# Side chain by side chain: a minibinder for a DUF3757 protein

The target is a DUF3757 domain-containing protein from the Pseudomonas syringae group.

Target sequence: MNILVSGVAAATLLMGLSTASLAIEHCPAASAISQDSAGIYTAKGEKGNWTSKTPVNKLDLGRASFQKATVLQADENSPQKFQTCVYKADYGMSLDIYFVPKNEEEFTVKTEGDSWKKEPGYFGSISYVCENTQPENCTFSLVQ

Starting binder sequence: GEPYTREEAIEKIKKAIAEEEHALRVSSDEIEKEFVLRLFIFKVIWIILRHLGLPVPPGSDDN

Structure prediction before any mutation:
């Protein structure tokens, strides 16, 4: 049985199609969120992970509904800051889940897609709210 | 813009305090509360600078 993967030099990447694929993040589906042994909820993202950051009582996420995602911007010329994805579970319980990029540094975003509604915020700020839709439609890209 | 009178500055600060109190009352998200608190502090500083006739950072409120 030949298991030889040919060791041919991979100069085959010469197309140089630098079609920059933006890594698009989105709120995780409730079914993609799991709780670890420490009680922290997590889900995978494209360029980072989603986390509750603190332990949360066990929730029945199979019966949970996505409520909203929020992005805030101090003014039109300021960076957009992603806030949370919020899920409502049975018995009035809720889960707030936060994005942590792989490099674990502070980050800013750009809202993507048509599901965000731009609203006036506090003190002349701008709020972008994504609600009444599936969490996967609440999309954004990271701005480094 | 002209400097705010003392009475104008006090009134604008009272409105800002009411808005901050409302934001804290309705928000459940600690990250959002921190973001809004920073905006509140900046707003109050701008009102005070405007009252004192000092230069204000860009984005000053001309209400």
């Amino acid at each position: 049985m030949n298991i030889l993967v040919s060791g041919v030099a991979a100069a085959t990447l010469l197309m140089g199609l630098s079609t920059a694929s933006l890594a698009i993040e989105h709120c995780p589906a409730a079914s993609a969120i799991s709780q670890d042994s420490a009680g922290i909820y997590t889900a995978k993202g494209e360029k980072g992970n989603w986390t509750s950051k603190t332990p949360v009582n066990k929730l029945d996420l199979g019966r949970a509904s996505f409520q909203k995602a929020t992005v805030l911007q101090a003014d039109e010329n300021s960076p957009q800051k992603f806030q949370t994805c919020v899920y409502k579970a049975d018995y009035g319980m809720s889960l707030d889940i936060y994005f942590v990029p792989k490099n674990e540094e502070e980050f800013t975003v750009k809202t993507e897609g048509d599901s965000w509604k731009k609203e006036p915020g506090y003190f002349g700020s701008i709020s972008y709210v994504c609600e009444n839709t599936q969490p996967e439609n609440c999309t954004f890209s990271l701005v480094q | 813009g002209e400097p705010y009178t003392r009475e104008e500055a006090i009134e604008k600060i009272k409105k800002a305090i009411a808005e901050e109190e409302h934001a804290l009352r309705v928000s459940s998200d600690e990250i959002e509360k921190e973001f809004v608190l920073r905006l509140f502090i900046f707003k109050v500083i701008w009102i005070i600078l405007r009252h004192l006739g000092l230069p204000v950072p860009p984005g000053s409120d001309d209400n």

All structures and binding outcomes here are computed predictions rather than measurements.

## The helix faces near target Phe123 and Gln83

The first variant combines Ala16→Lys in the binder's helix 1 with Lys43→Arg in helix 2. Ala16 only grazes target Phe123, while Lys43 rests against it. We'd expect weaker binding than from the parent, meaning the best design so far, here the starting sequence. The variant has no reliable predicted placement, so contacts can't explain the loss. Neither mutation is kept.

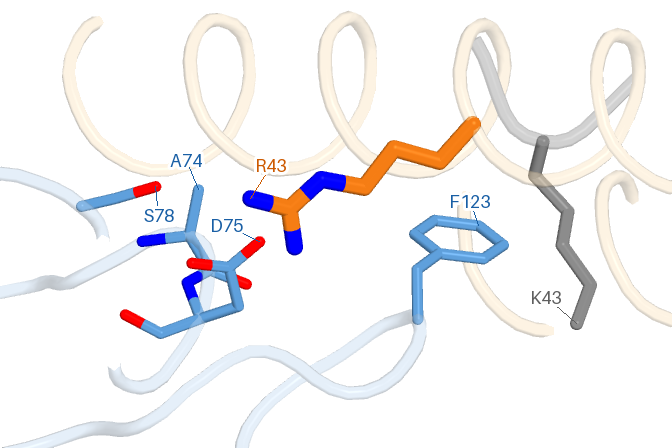
Lys43→Arg, laid onto the parent's pose, with the old side chain in gray, the new one in orange, and target Ala74, Asp75, Ser78 and Phe123 in blue. Here and below, any dashes link polar atoms that lie close in one sampled model; only those that persist from model to model count as bonds in the text.

Ile31→Val and Phe40→Ala both shorten side chains on helix 2. Ile31 lies against target Gln83 and Tyr98, and Phe40 against target Phe123. The resulting binder is predicted to grip less firmly than the parent. Its position is uncertain, though losing nonpolar surface at either site could plausibly cost binding.

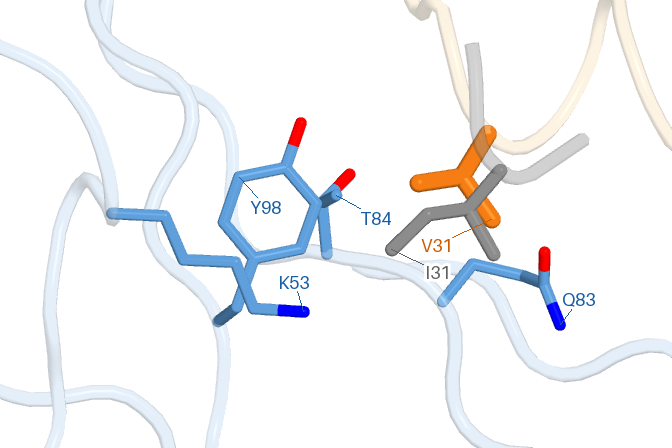
Ile31→Val beside target Lys53, Gln83, Thr84 and Tyr98.

Next, Ile31→Tyr comes with Glu32→Val. Alongside Ile31's contacts with target Gln83 and Tyr98, binder Glu32 touches target Leu72 and hydrogen-bonds to Gln83 through its backbone. Affinity is estimated to be lower than the parent's. With no dependable model of the complex and both neighbors changed together, the loss can't be assigned to either.

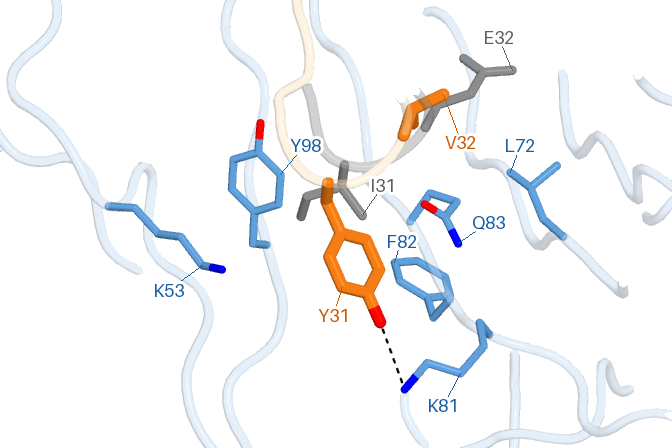
Ile31→Tyr and Glu32→Val among target residues including Lys53, Leu72, Gln83 and Tyr98.

Ala16→Gly and Glu20→Leu replace helix 1 residues that just brush target Phe123. Set against the parent, this variant is predicted to fare worse. No clear binding geometry emerges. Glycine tends to destabilize helices, which is one possible cause, but its effect isn't separated from the leucine's.

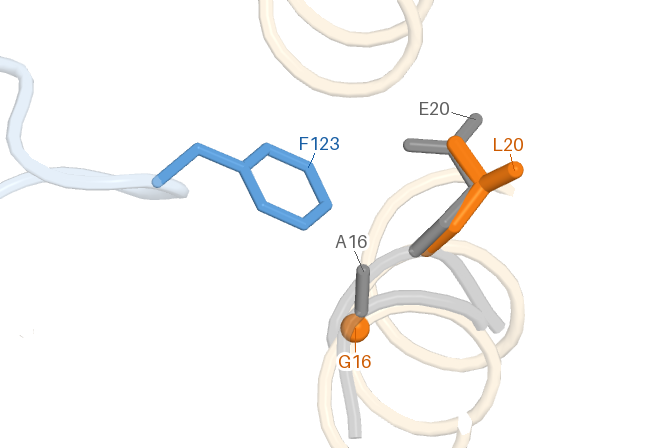
Glu20→Leu and Ala16→Gly near target Phe123.

Glu19→His and Glu32→Asp change both helices. Glu19 lies against target Tyr122 and Phe123 and hydrogen-bonds to the Phe123 backbone, while Glu32 meets target Leu72 and Gln83. Binding is expected to be weaker, so the starting design remains the parent. The new side chains can't be placed with confidence, though they may lack the reach or bonding geometry of the glutamates.

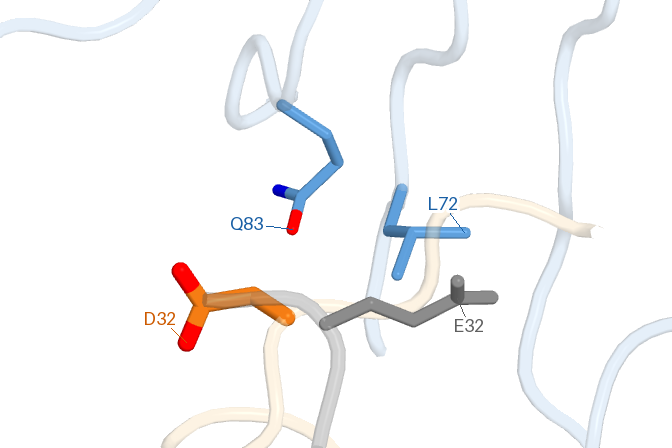
Glu32→Asp, laid onto the parent's pose, with target Leu72 and Gln83.

## Helix 1 and the turn into helix 2

Glu20→Tyr and Ser27→Tyr put aromatic rings on helix 1 and the loop after it. Glu20 hardly reaches target Phe123, and Ser27 has no consistent partner. The pair yields a binder predicted to grip far more firmly, and it becomes the parent.

Binder Tyr20 now rests on target Phe123, and Tyr27 on target Tyr122. Binder His22 also settles against Tyr122, and Glu32 against target Gln83. The larger side chains probably cover aromatic surface that was left exposed, although we can't divide the credit between them.

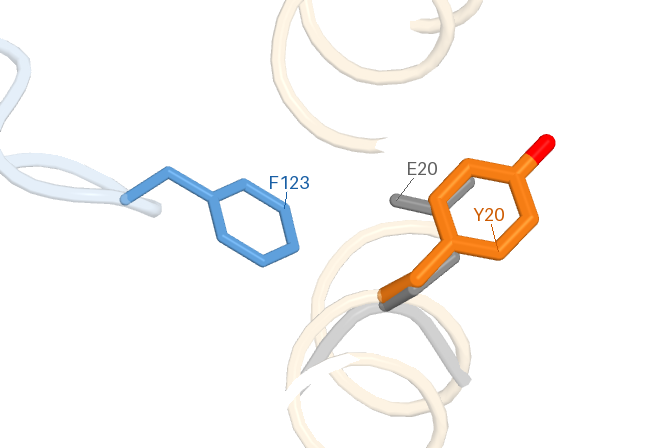
Glu20→Tyr beside target Phe123.

On this parent come Val26→His in helix 1 and Ile31→Tyr in helix 2. Val26 skims target Tyr122, and Ile31 contacts target Gln83 and Tyr98. Estimated affinity is higher than the parent's, and both mutations carry forward.

His26 lies against Tyr122, while Tyr31 keeps the isoleucine's partners and adds packing and a hydrogen bond with target Lys53. Binder Asp29 also loses its close approach to the like-charged target Asp96. Tyrosine seems suited to a site that offers both a surface to cover and a polar partner. Its earlier pairing with Glu32→Val went the other way, so the accompanying changes matter, and neither variant isolates it.

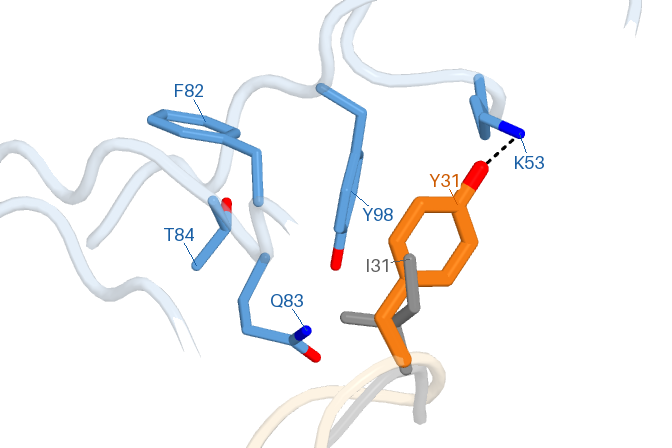
Ile31→Tyr with target Lys53, Phe82, Gln83, Thr84 and Tyr98.

Glu19→Leu is a single mutation of the helix 1 residue that touches target Tyr122 and Phe123 and bonds to the latter's backbone. The prediction comes out worse than the parent's. Leucine still contacts both aromatic residues, but its side chain can't form the hydrogen bond. That suggests the glutamate's polar tip contributes something packing alone doesn't replace.

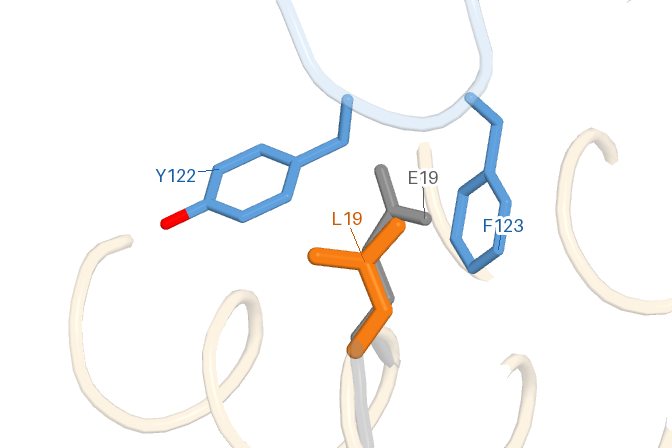
Glu19→Leu next to target Tyr122 and Phe123.

Tyr31→Asn and Glu32→Tyr shift the aromatic ring along helix 2. In the parent, Tyr31 engages target Lys53, Gln83 and Tyr98, and Glu32 sits against target Leu72 and Gln83. We'd expect this variant to bind far more weakly.

Asn31 scarcely reaches the tyrosine's partners and loses the Lys53 hydrogen bond. Tyr32 keeps the backbone bond to Gln83 and touches target Leu72 and Tyr122, but binder His26 and Val36 lose Tyr122, and Phe35 loses target Lys81. The pair may leave a gap at one position while crowding the next.

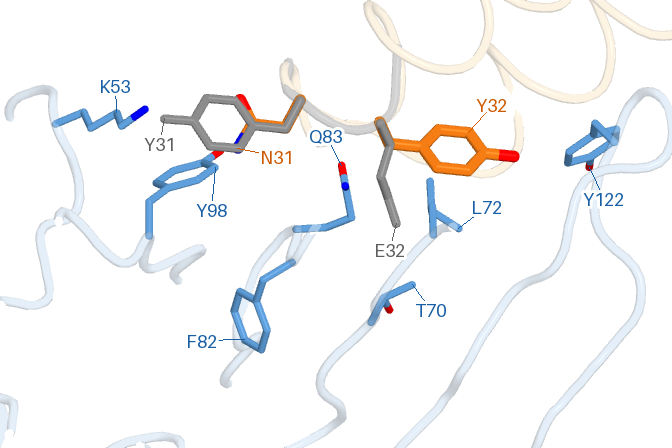
Tyr31→Asn and Glu32→Tyr among target residues including Lys53, Leu72, Gln83, Tyr98 and Tyr122.

## The connecting loop and the middle of helix 2

Ser28→Lys changes a loop residue that lightly touches target Asp96. It comes with Phe35→Ile on helix 2, where the ring spans target Leu72, Gln73, Ala74 and Lys81. The modelled grip is much looser than the parent's.

Of that patch, Ile35 retains only Leu72, while Lys28 still just grazes Asp96. Binder Tyr31 trades target Lys53 for Lys81, and Asp29 loses contact with target Thr84. A smaller, branched side chain probably can't cover what the flat ring does, though the loop mutation may contribute.

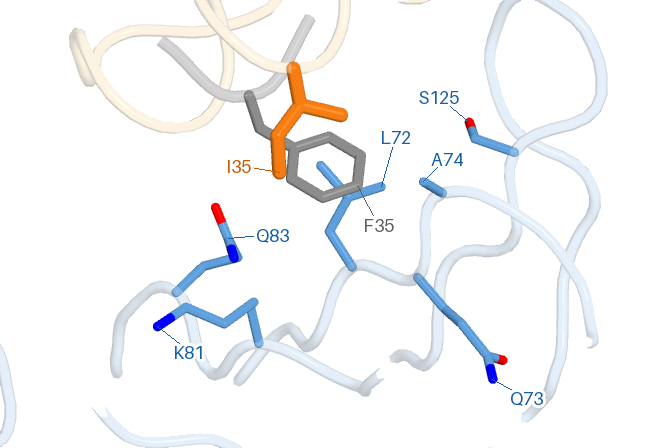
Phe35→Ile with target Leu72, Gln73, Ala74, Lys81, Gln83 and Ser125.

Asp29→Trp replaces the loop residue resting on target Thr84, and Phe35→Asp puts a charge where the ring meets target Leu72 and its neighbors. Affinity is estimated to be far below the parent's.

Asp35 forms a salt bridge with target Lys81 and a hydrogen bond to Gln83, but gives up Leu72, Gln73 and Ala74. Trp29 makes only glancing contacts. The whole binder shifts, separating its His26 from target Tyr122 and its Tyr31 from target Lys53. The new polar bonds apparently don't repay the lost packing.

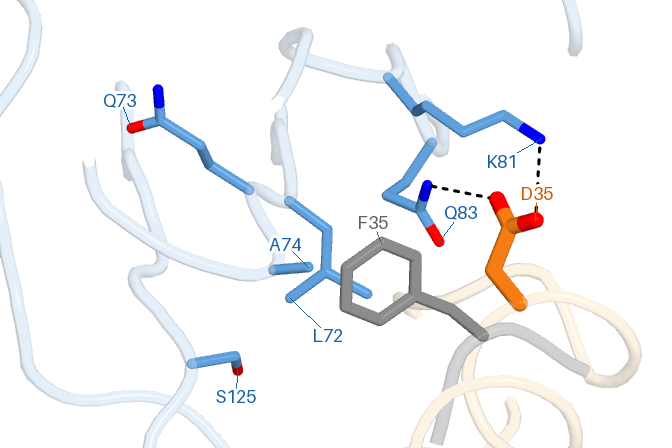
Phe35→Asp with target Leu72, Gln73, Ala74, Lys81, Gln83 and Ser125.

Asp29→Leu is paired with Leu39→Phe. Asp29 touches target Thr84, and Leu39, on helix 2, sits against target Ala74 and Phe123. Compared with the parent, the computed result is far worse. There is no trustworthy bound structure to inspect, so crowding by the larger ring and a poor fit in the loop both remain guesses.

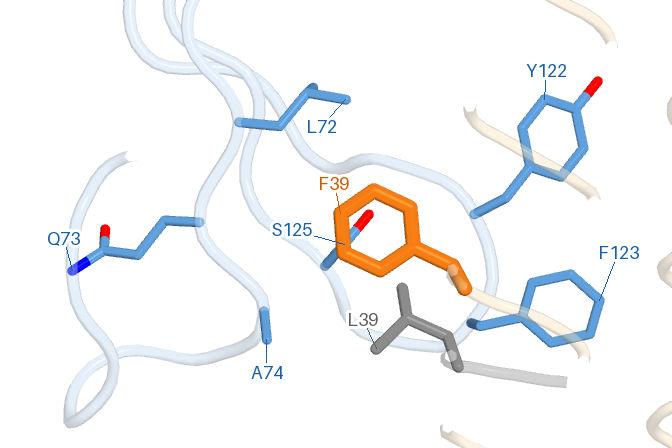
Leu39→Phe among target residues including Leu72, Ala74, Tyr122 and Phe123.

## Around target Tyr122, Thr84 and Asp75

His22→Asp alters a helix 1 residue that both touches and hydrogen-bonds to target Tyr122. We'd expect binding on par with the parent's, and His22 stays. Aspartate preserves both interactions, suggesting that a small polar side chain can do this job without a ring.

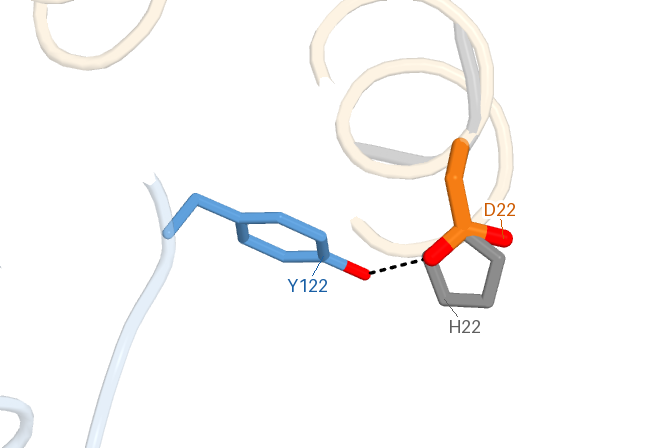
His22→Asp beside target Tyr122.

Asp29→Ser makes the loop residue against target Thr84 smaller and neutral. This yields a binder predicted to hold the target more firmly, and it becomes the parent.

Ser29 touches target Tyr98 as well as Thr84, and binder Glu30 gains a backbone hydrogen bond to Tyr98, although Glu32 loses target Leu72. Here the gain belongs to a single mutation. Serine likely lets the loop settle closer to the target's strands, and a neutral group may also sit more comfortably near target Asp96.

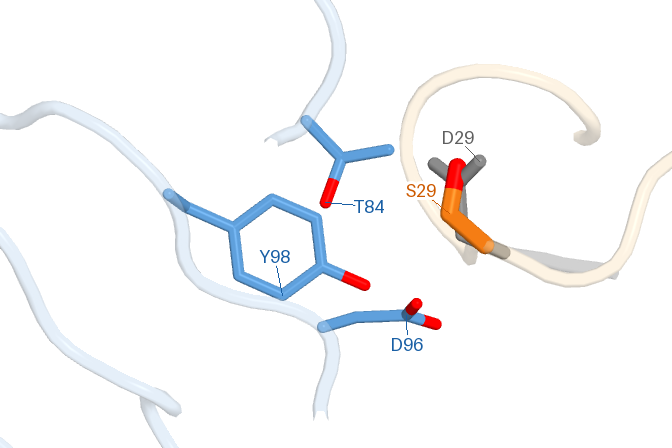
Asp29→Ser with target Thr84, Asp96 and Tyr98.

Glu19→Asp shortens the helix 1 side chain that reaches target Tyr122 and the Phe123 backbone. With it, Tyr27→Leu replaces a loop ring that by now touches target Leu72 and Tyr122. Estimated affinity is lower than the parent's.

Asp19 still meets Phe123 but loses the hydrogen bond and Tyr122. Leu27 keeps only Tyr122, which binder His26 no longer packs against. Either mutation could be responsible, but the missing bond echoes Glu19→Leu and suggests that keeping the charge is insufficient without the length.

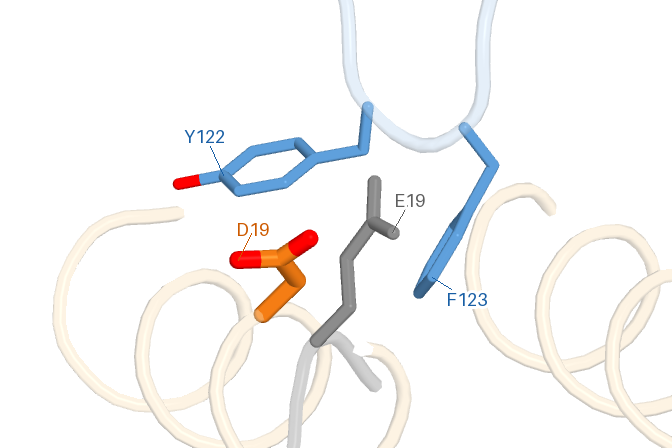
Glu19→Asp next to target Tyr122 and Phe123.

Gly59→Phe adds a ring to the loop near the binder's C-terminus, where glycine brushes target Asp75. Variant and parent are predicted to be about equivalent, so glycine is retained. Phe59 finds no lasting contact with the target, which probably explains why its bulk changes little.

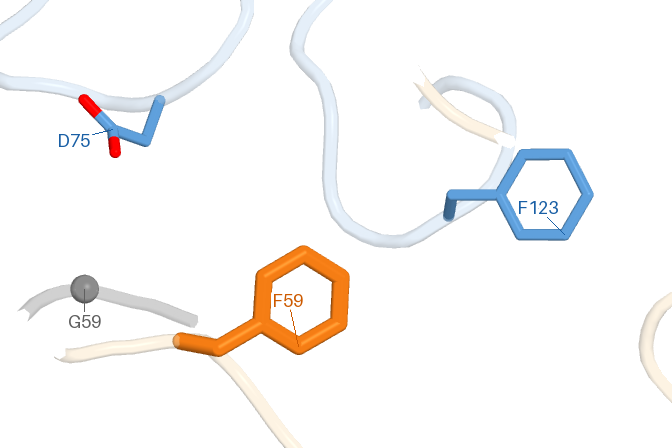
Gly59→Phe with target Asp75 and Phe123.

## The whole interface

The best design overall carries Glu20→Tyr, Val26→His, Ser27→Tyr, Asp29→Ser and Ile31→Tyr. It is predicted to bind far better than the starting design, with a confidently modelled interface.

Final binder sequence: GEPYTREEAIEKIKKAIAEYEHALRHYSSEYEKEFVLRLFIFKVIWIILRHLGLPVPPGSDDN

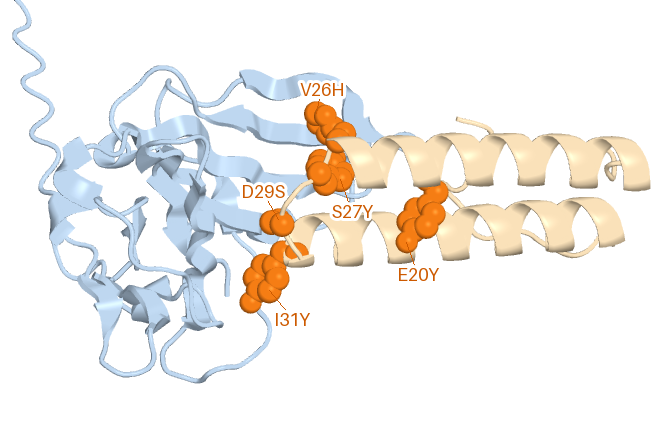
The final complex, with the target in pale blue, the binder in pale orange, and side chains that differ from the start as orange spheres.

The predictions favor a binder that surrounds target Tyr122 and Phe123. Binder His22, Ala23, His26 and Tyr27 cover the former, Tyr20, Leu39, Phe40 and Lys43 cover the latter, and Val36 touches both. Rings at binder positions 20, 26 and 27 are favored, though each arrives as part of a pair. Position 19 does best with glutamate, which reaches the target's backbone, while position 22 accepts either histidine or aspartate as a hydrogen-bonding partner.

Along the target's strands, the models favor a broad nonpolar ring at binder position 35, tyrosine at 31 reaching target Lys53, glutamate at 32 beside target Gln83, and a small, neutral serine at 29.

The clearest thing to avoid is giving up binder Glu19's hydrogen bond. Paired mutations also argue, less directly, against shrinking binder positions 31, 35 or 40, replacing Glu32, enlarging Leu39, or putting a bulky hydrophobic residue at 29. In these predictions, added bulk is most useful where it reaches the target and leaves the neighboring contacts in place.